# Designing a minibinder for the SET domain of PR domain zinc finger protein 1

The starting design is a helical minibinder of 94 residues that lays its first helix against the SET domain of human PR domain zinc finger protein 1, with support from its third helix. All structures and outcomes here are computed predictions, untested by experiment.

Target sequence: PRNLLFKYATNSEEVIGVMSKEYIPKGTRFGPLIGEIYTNDTVPKNANRKYFWRIYSRGELHHFIDGFNEEKSNWMRYVNPAHSPREQNLAACQNGMNIYFYTIKPIPANQELLVWYC

Starting design: QTEEERQREAGGRLRARFENYLDHLGLADDLAAFVEHAVEDLVRQYAAAARRLAGRVSPEEVARRSDRVAARVARRYQRRLVRLVRRALRRRAQ

This is the structural model for those sequences.
């Protein structure tokens, strides 16, 4: 995405986060999150669940979106969780059968995107 | 939407939040019992709030006030969860 930058580990090409490149207004929507689709019955044994996102239908778990495979996902997999409301600037919300990130406050340039779940 | 559905959805949202977070950190199994308890407690407190208000305010106001109770409970458990996560991650570093 043209208004975002990757954050890299020291002396590495490993992406460890996502930063704003420029100002982002409140209420901006990013997404959908892209990943492989699994139900409880089709999750591979010993699957790495680090990038699992849960999709609910009618109050029940319906499937997972798995962002593990970088070639089958998008940049949203790299956004780190917020640990407090103060540092949170994105909300991850299910809309339909998809996950979108919405800005909950204006984000100045060069700020890390930190998400918490709706 | 029924009151039972609202309760289930409130609990489900908390469960999804915590399980997504813990899966990301590799701690879902370690803290499964904590998540179960938090969801059960949130649902109990949601239901209690709804019972106190039923028949006294509109159904919309019951839902709004019950949601505020759920948000407060969720924030309390989130703080506890983060502390437990930090402790667990320190143990892994040893």
């Amino acid at each position: 995405p043209r208004n975002l930058l990757f954050k890299y580990a020291t002396n590495s090409e490993e992406v460890i986060g996502v930063m704003s490149k420029e100002y982002i207004p409140k209420g901006t929507r990013f997404g959908p999150l892209i990943g492989e689709i699994y139900t409880n019955d089709t999750v591979p044994k010993n699957a790495n669940r680090k990038y699992f996102w849960r999709i609910y239908s009618r109050g029940e778990l319906h499937h997972f979106i798995d962002g593990f495979n970088e070639e089958k996902s998008n940049w949203m997999r790299y956004v780190n969780p917020a640990h407090s409301p103060r540092e949170q600037n994105l909300a991850a919300c299910q809309n339909g059968m998809n996950i979108y990130f919405y800005t909950i406050k204006p984000i100045p340039a060069n700020q890390e995107l930190l998400v918490w779940y709706c | 939407q029924t009151e039972e559905e609202r309760q289930r959805e409130a609990g489900g949202r908390l469960r999804a939040r915590f399980e997504n977070y813990l899966d990301h950190l590799g701690l879902a199994d370690d803290l499964a019992a904590f998540v179960e308890h938090a969801v059960e407690d949130l649902v109990r407190q949601y239901a209690a709030a709804a019972r106190r208000l039923a028949g006294r305010v509109s159904p919309e106001e019951v839902a709004r006030r019950s949601d505020r109770v759920a948000a407060r409970v969720a924030r309390r458990y989130q703080r506890r969860l983060v502390r437990l996560v930090r402790r667990a991650l320190r143990r892994r570093a040893q």

The binder's Tyr21 nestles among the target's Pro81, His83, Trp116 and Tyr117, while binder Glu19 and Asp23 form salt bridges with target Arg54. Each design makes substitutions in the template, the best binder so far, and is compared with it.

## Tyr21→Ile and Asp23→Ser

What do Tyr21→Ile and Asp23→Ser do in the first helix? Predicted binding is greatly reduced. Isoleucine cannot supply tyrosine's hydrogen bond to target His83, nor serine the salt bridge to target Arg54. With no reliable pose, either loss could be responsible.

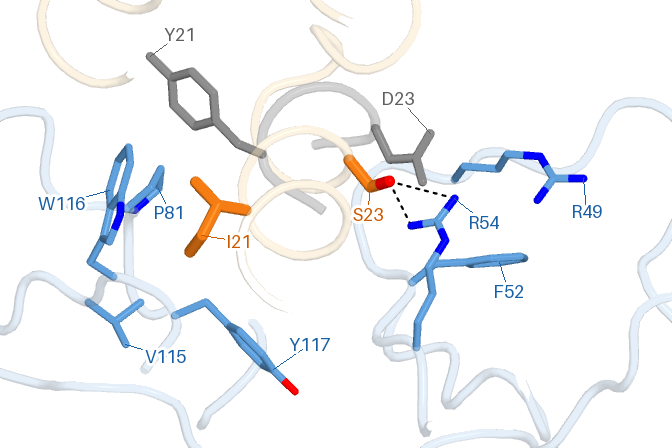
Tyr21→Ile and Asp23→Ser, old side chains gray and new orange, with target residues including Arg54 and Trp116 in blue. Dashes in these pictures mark polar contacts in a single prediction; the text goes by what most predictions agree on, which may be fewer bonds.

## Tyr21→Ile and His24→Gln

What if Tyr21→Ile comes with His24→Gln? This design is far inferior by the score and has no dependable placement. The template's His24 touches target Pro81 and hydrogen-bonds to the backbone of target Lys50, so neighboring interface rings disappear together.

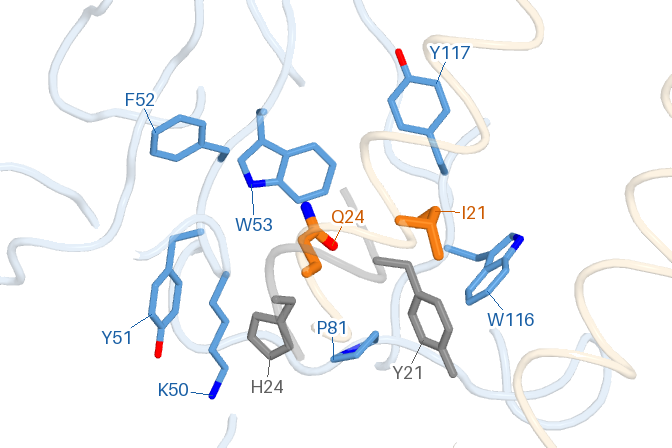
Tyr21→Ile and His24→Gln with target Lys50, Pro81 and Tyr117.

## Ala16→Gly, His24→Lys and Glu40→Arg

How do Ala16→Gly, His24→Lys and Glu40→Arg fare? Predicted binding is essentially unchanged, so the template stays. Glycine only grazes target Tyr56, where alanine rested. Lysine keeps target Pro81 and trades Lys50 for Trp53, while binder position 40, in the second helix, makes no lasting contact. Gains and losses may cancel.

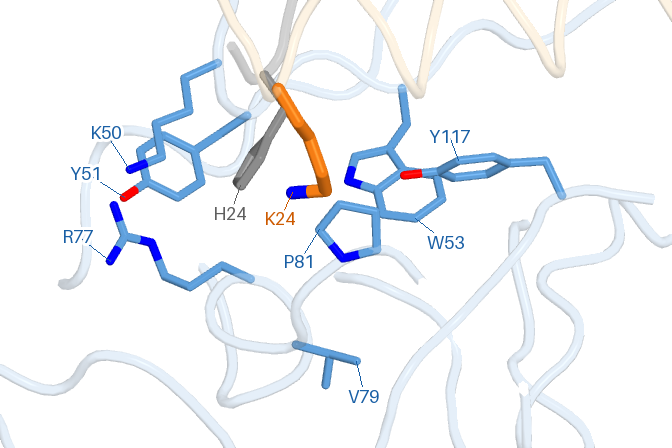
His24→Lys with target Lys50, Trp53 and Pro81.

## Tyr21→Thr, Glu40→Arg and Ser66→Leu

What follows from Tyr21→Thr, Glu40→Arg and Ser66→Leu? Predicted binding is sharply reduced, and the pose is uncertain. Of the replaced residues, only Tyr21 steadily touches the target, making the loss of its broad ring the likeliest cause.

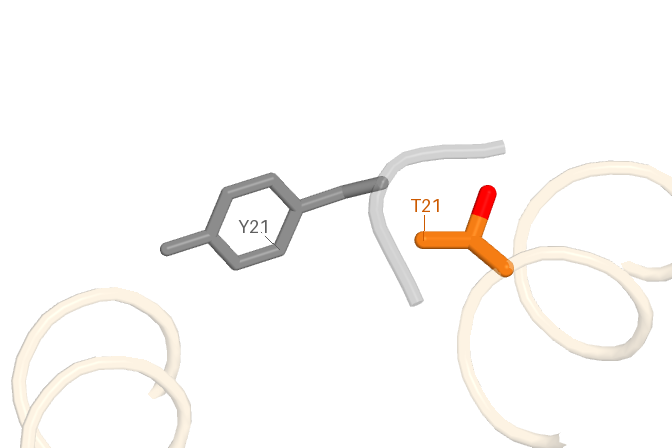
Tyr21→Thr, with the old binder laid onto the new pose.

## Asn20→Phe, Tyr21→Ile and Gln78→Tyr

Where do Asn20→Phe, Tyr21→Ile and Gln78→Tyr lead? The result is far inferior by the score, with no trustworthy pose. In the template, Asn20 and Gln78 hydrogen-bond to target Arg54 and Trp116, respectively. New rings at these positions apparently cannot make up for the side chains removed.

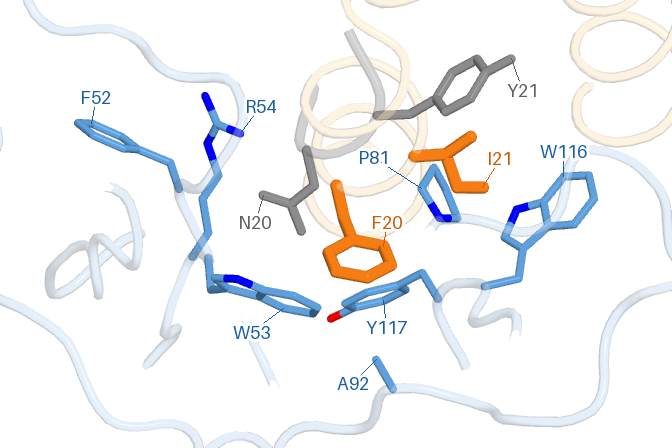
Asn20→Phe and Tyr21→Ile with target Arg54, Trp116 and Tyr117.

## Asp23→Ser and Ala28→Tyr

What happens with Asp23→Ser and Ala28→Tyr? The design is about level by the score and is not kept. Serine replaces the salt bridge to target Arg54 with a hydrogen bond, and tyrosine brushes the same arginine. This tolerance points to Tyr21→Ile as the first design's main problem.

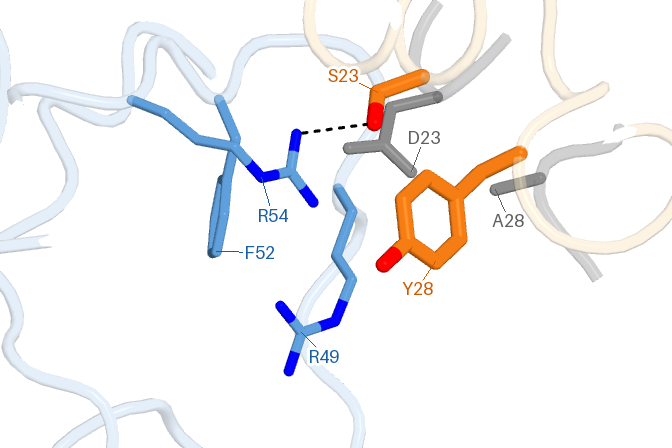
Asp23→Ser and Ala28→Tyr with target Arg49, Phe52 and Arg54.

## Thr2→Asp and Gln78→Ala

How does the binder respond to Thr2→Asp and Gln78→Ala? Its predicted binding is greatly reduced, and no clear pose emerges. Binder Thr2 lies in a loop without steady target contact, so suspicion falls on alanine, probably too short to reach target Trp116 from the third helix.

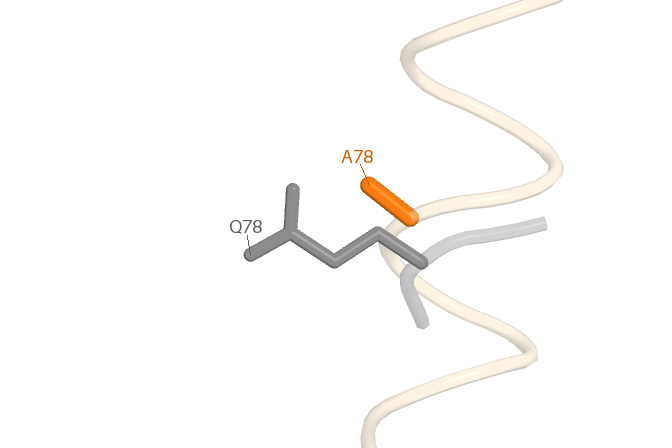
Gln78→Ala, with the old binder superimposed on the new pose.

## Asn20→Leu and His24→Glu

What about Asn20→Leu with His24→Glu? By the score, the pair is far inferior, and the binder cannot be placed reliably. Leucine cannot make asparagine's hydrogen bond to target Arg54, and glutamate may be a poor partner for the target backbone that histidine bonded to. Neither effect is isolated.

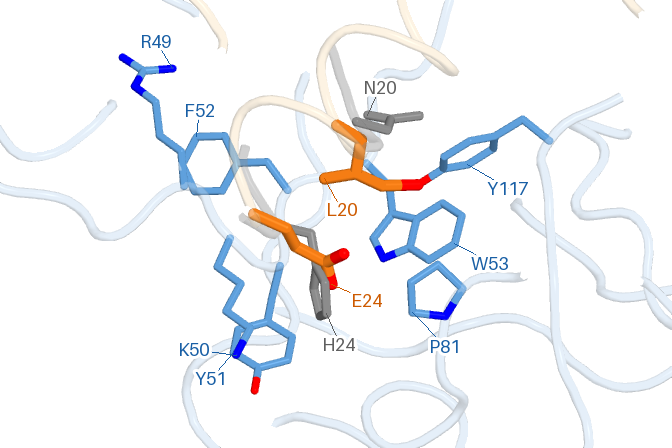
Asn20→Leu and His24→Glu with target Lys50, Pro81 and Tyr117.

## Arg17→Gln and Arg44→Glu

What comes of Arg17→Gln and Arg44→Glu? Predicted binding is improved, and this design becomes the template. Glutamine preserves arginine's packing and backbone hydrogen bonds at target Tyr117 and Cys118, while binder position 44 has no steady contact. The contacts do not explain the gain, though less positive charge may suit this arginine-rich site.

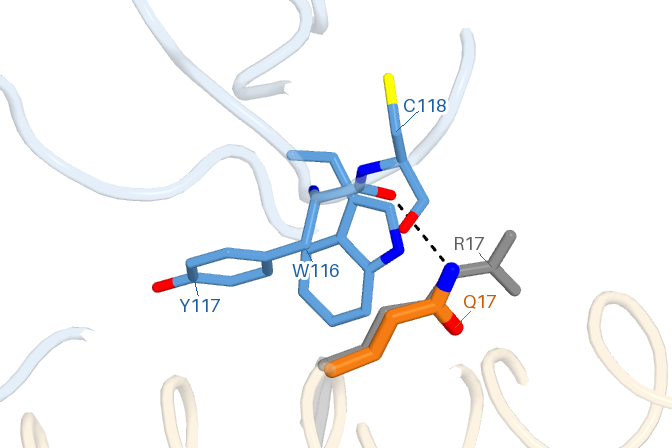
Arg17→Gln with target Trp116, Tyr117 and Cys118.

## Ala16→Gln and His24→Gln

How do Ala16→Gln and His24→Gln compare with this template? They are inferior by the score. Binder Gln16 adds a hydrogen bond to the backbone of target Arg54, but binder Gln24 loses histidine's bond to target Lys50. That loss, along with binder Tyr21 slipping off target Tyr117, may outweigh the addition.

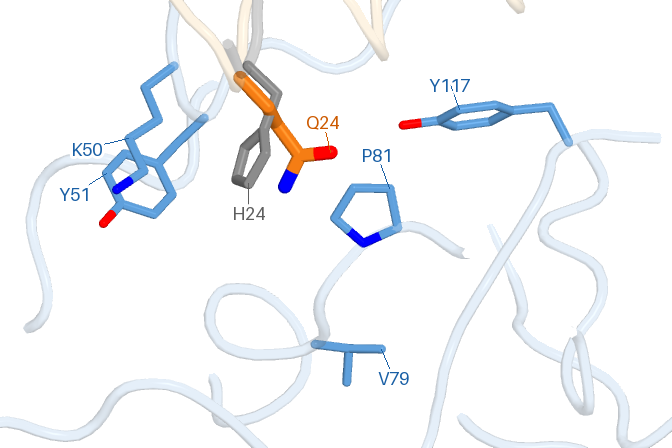
His24→Gln with target Lys50 and Pro81.

## Ala16→Gly, His24→Lys and Gln78→Arg

What if Ala16→Gly and His24→Lys join Gln78→Arg? The design is superior by the score, and all three carry forward. Glycine makes little contact, but lysine now hydrogen-bonds to the target backbone at Arg77 instead of Lys50. Arginine keeps glutamine's contact with target Trp116, reaches Ser84 and Pro85, and bonds to the backbone of Ala82. Its length may help, though no design tests it alone.

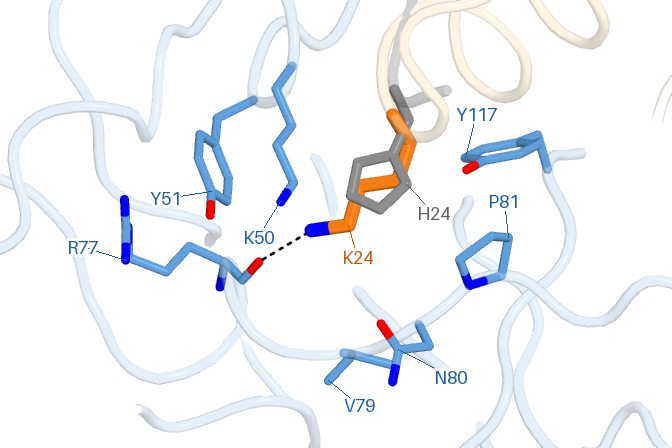
His24→Lys with target Lys50, Arg77 and Pro81.

## Asp23→Tyr, Leu25→His and Val82→His

What is the effect of Asp23→Tyr, Leu25→His and Val82→His? Predicted binding is reduced. Both histidines lie against target His83 and make more contact than their predecessors, but tyrosine gives up salt bridges to target Arg49 and Arg54. Extra packing may not repay the lost charge pairing.

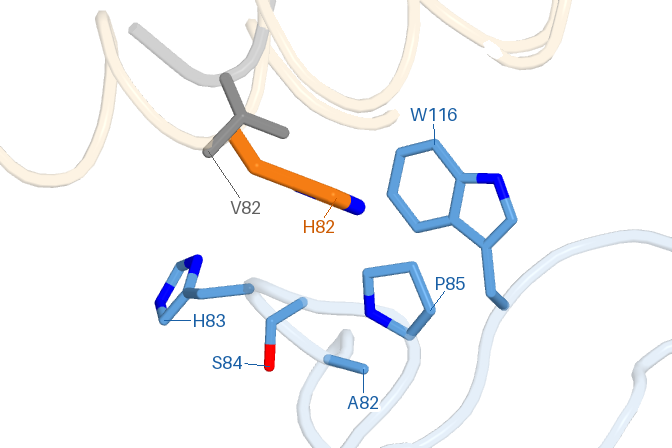
Val82→His with target His83, Ser84 and Trp116.

## Gly16→Gln, Lys24→Gln and Leu81→Phe

How do Gly16→Gln, Lys24→Gln and Leu81→Phe turn out? They are far inferior by the score, leaving the pose unresolved. The lysine that bonded to target Arg77 is gone. Binder Leu81 has no steady target contact, so a bulkier ring there might instead disturb the binder's own packing.

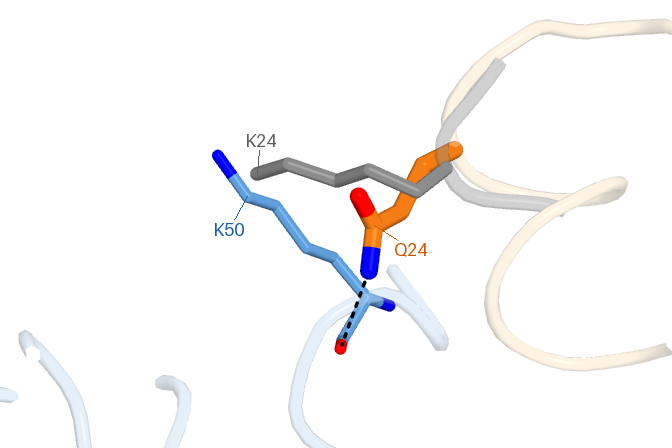
Lys24→Gln with target Lys50, the old binder laid onto the new pose.

## Gly16→Gln, Ala28→Tyr and Tyr46→Phe

And Gly16→Gln with Ala28→Tyr and Tyr46→Phe? Predicted binding is slightly improved, making this the template. Where glycine hardly reached, glutamine meets target Tyr56 and hydrogen-bonds to target Gln94 and the Arg54 backbone. Binder Tyr28 adds packing against target Arg49 and Arg54, while Phe46 on the binder stays out of steady contact. Either set of new contacts could contribute.

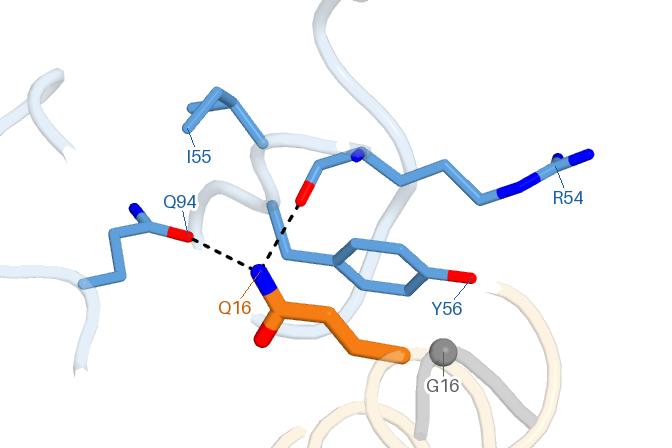
Gly16→Gln with target Arg54, Tyr56 and Gln94.

## Tyr21→Ile, Lys24→Gln and Leu81→Phe

What do Tyr21→Ile, Lys24→Gln and Leu81→Phe yield? Predicted binding is greatly reduced, with no credible pose to inspect. Removing both the tyrosine and the lysine that touch target Pro81 is a plausible cause.

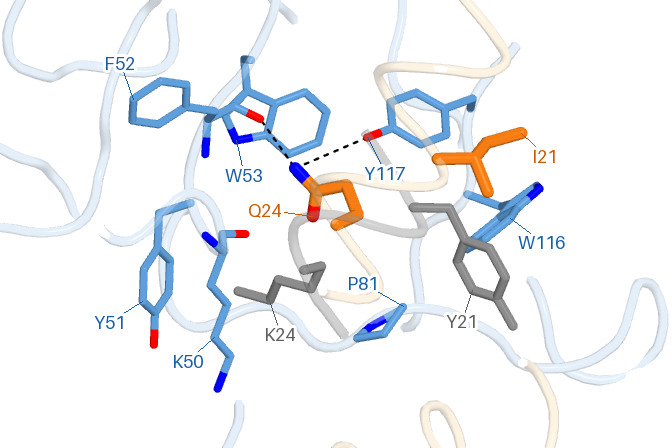
Lys24→Gln and Tyr21→Ile with target Pro81, Trp116 and Tyr117.

## The resulting binder

The best design carries Ala16→Gln, Arg17→Gln, His24→Lys, Ala28→Tyr, Arg44→Glu, Tyr46→Phe and Gln78→Arg. It is far superior to the start by the score, and its interface is predicted with moderate confidence.

Final design: QTEEERQREAGGRLRQQFENYLDKLGLYDDLAAFVEHAVEDLVEQFAAAARRLAGRVSPEEVARRSDRVAARVARRYRRRLVRLVRRALRRRAQ

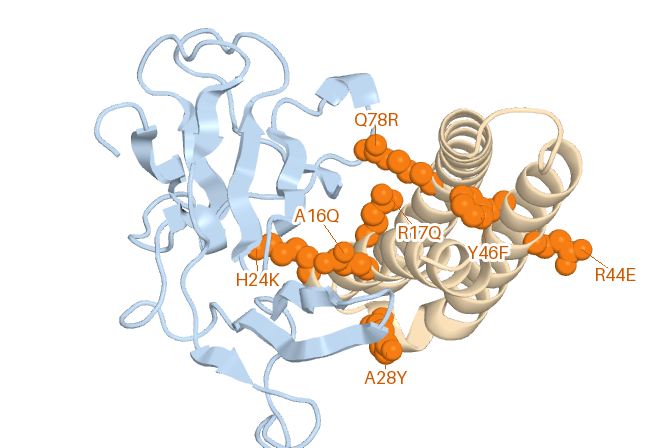
The final complex, target pale blue and binder pale orange, with side chains that differ from the start as orange spheres.

## What this target wants

The predictions favor tyrosine at binder position 21, where it packs among target Pro81, Trp116 and Tyr117 and hydrogen-bonds to His83. They also favor lysine or histidine at 24 to bond with the target backbone, and a long polar side chain such as arginine at 78, against target Trp116. Acidic residues at binder positions 19 and 23 complement the target's arginines, although serine at 23 is tolerated alongside Tyr28. Glutamines at 16 and 17 supply further hydrogen bonds to the target backbone.

The predictions argue against isoleucine or threonine at binder position 21, glutamine or glutamate at 24, hydrophobic residues at 20, alanine at 78 and phenylalanine at 81. Because every substitution comes with others, these preferences remain inferences, with keeping Tyr21 the best supported.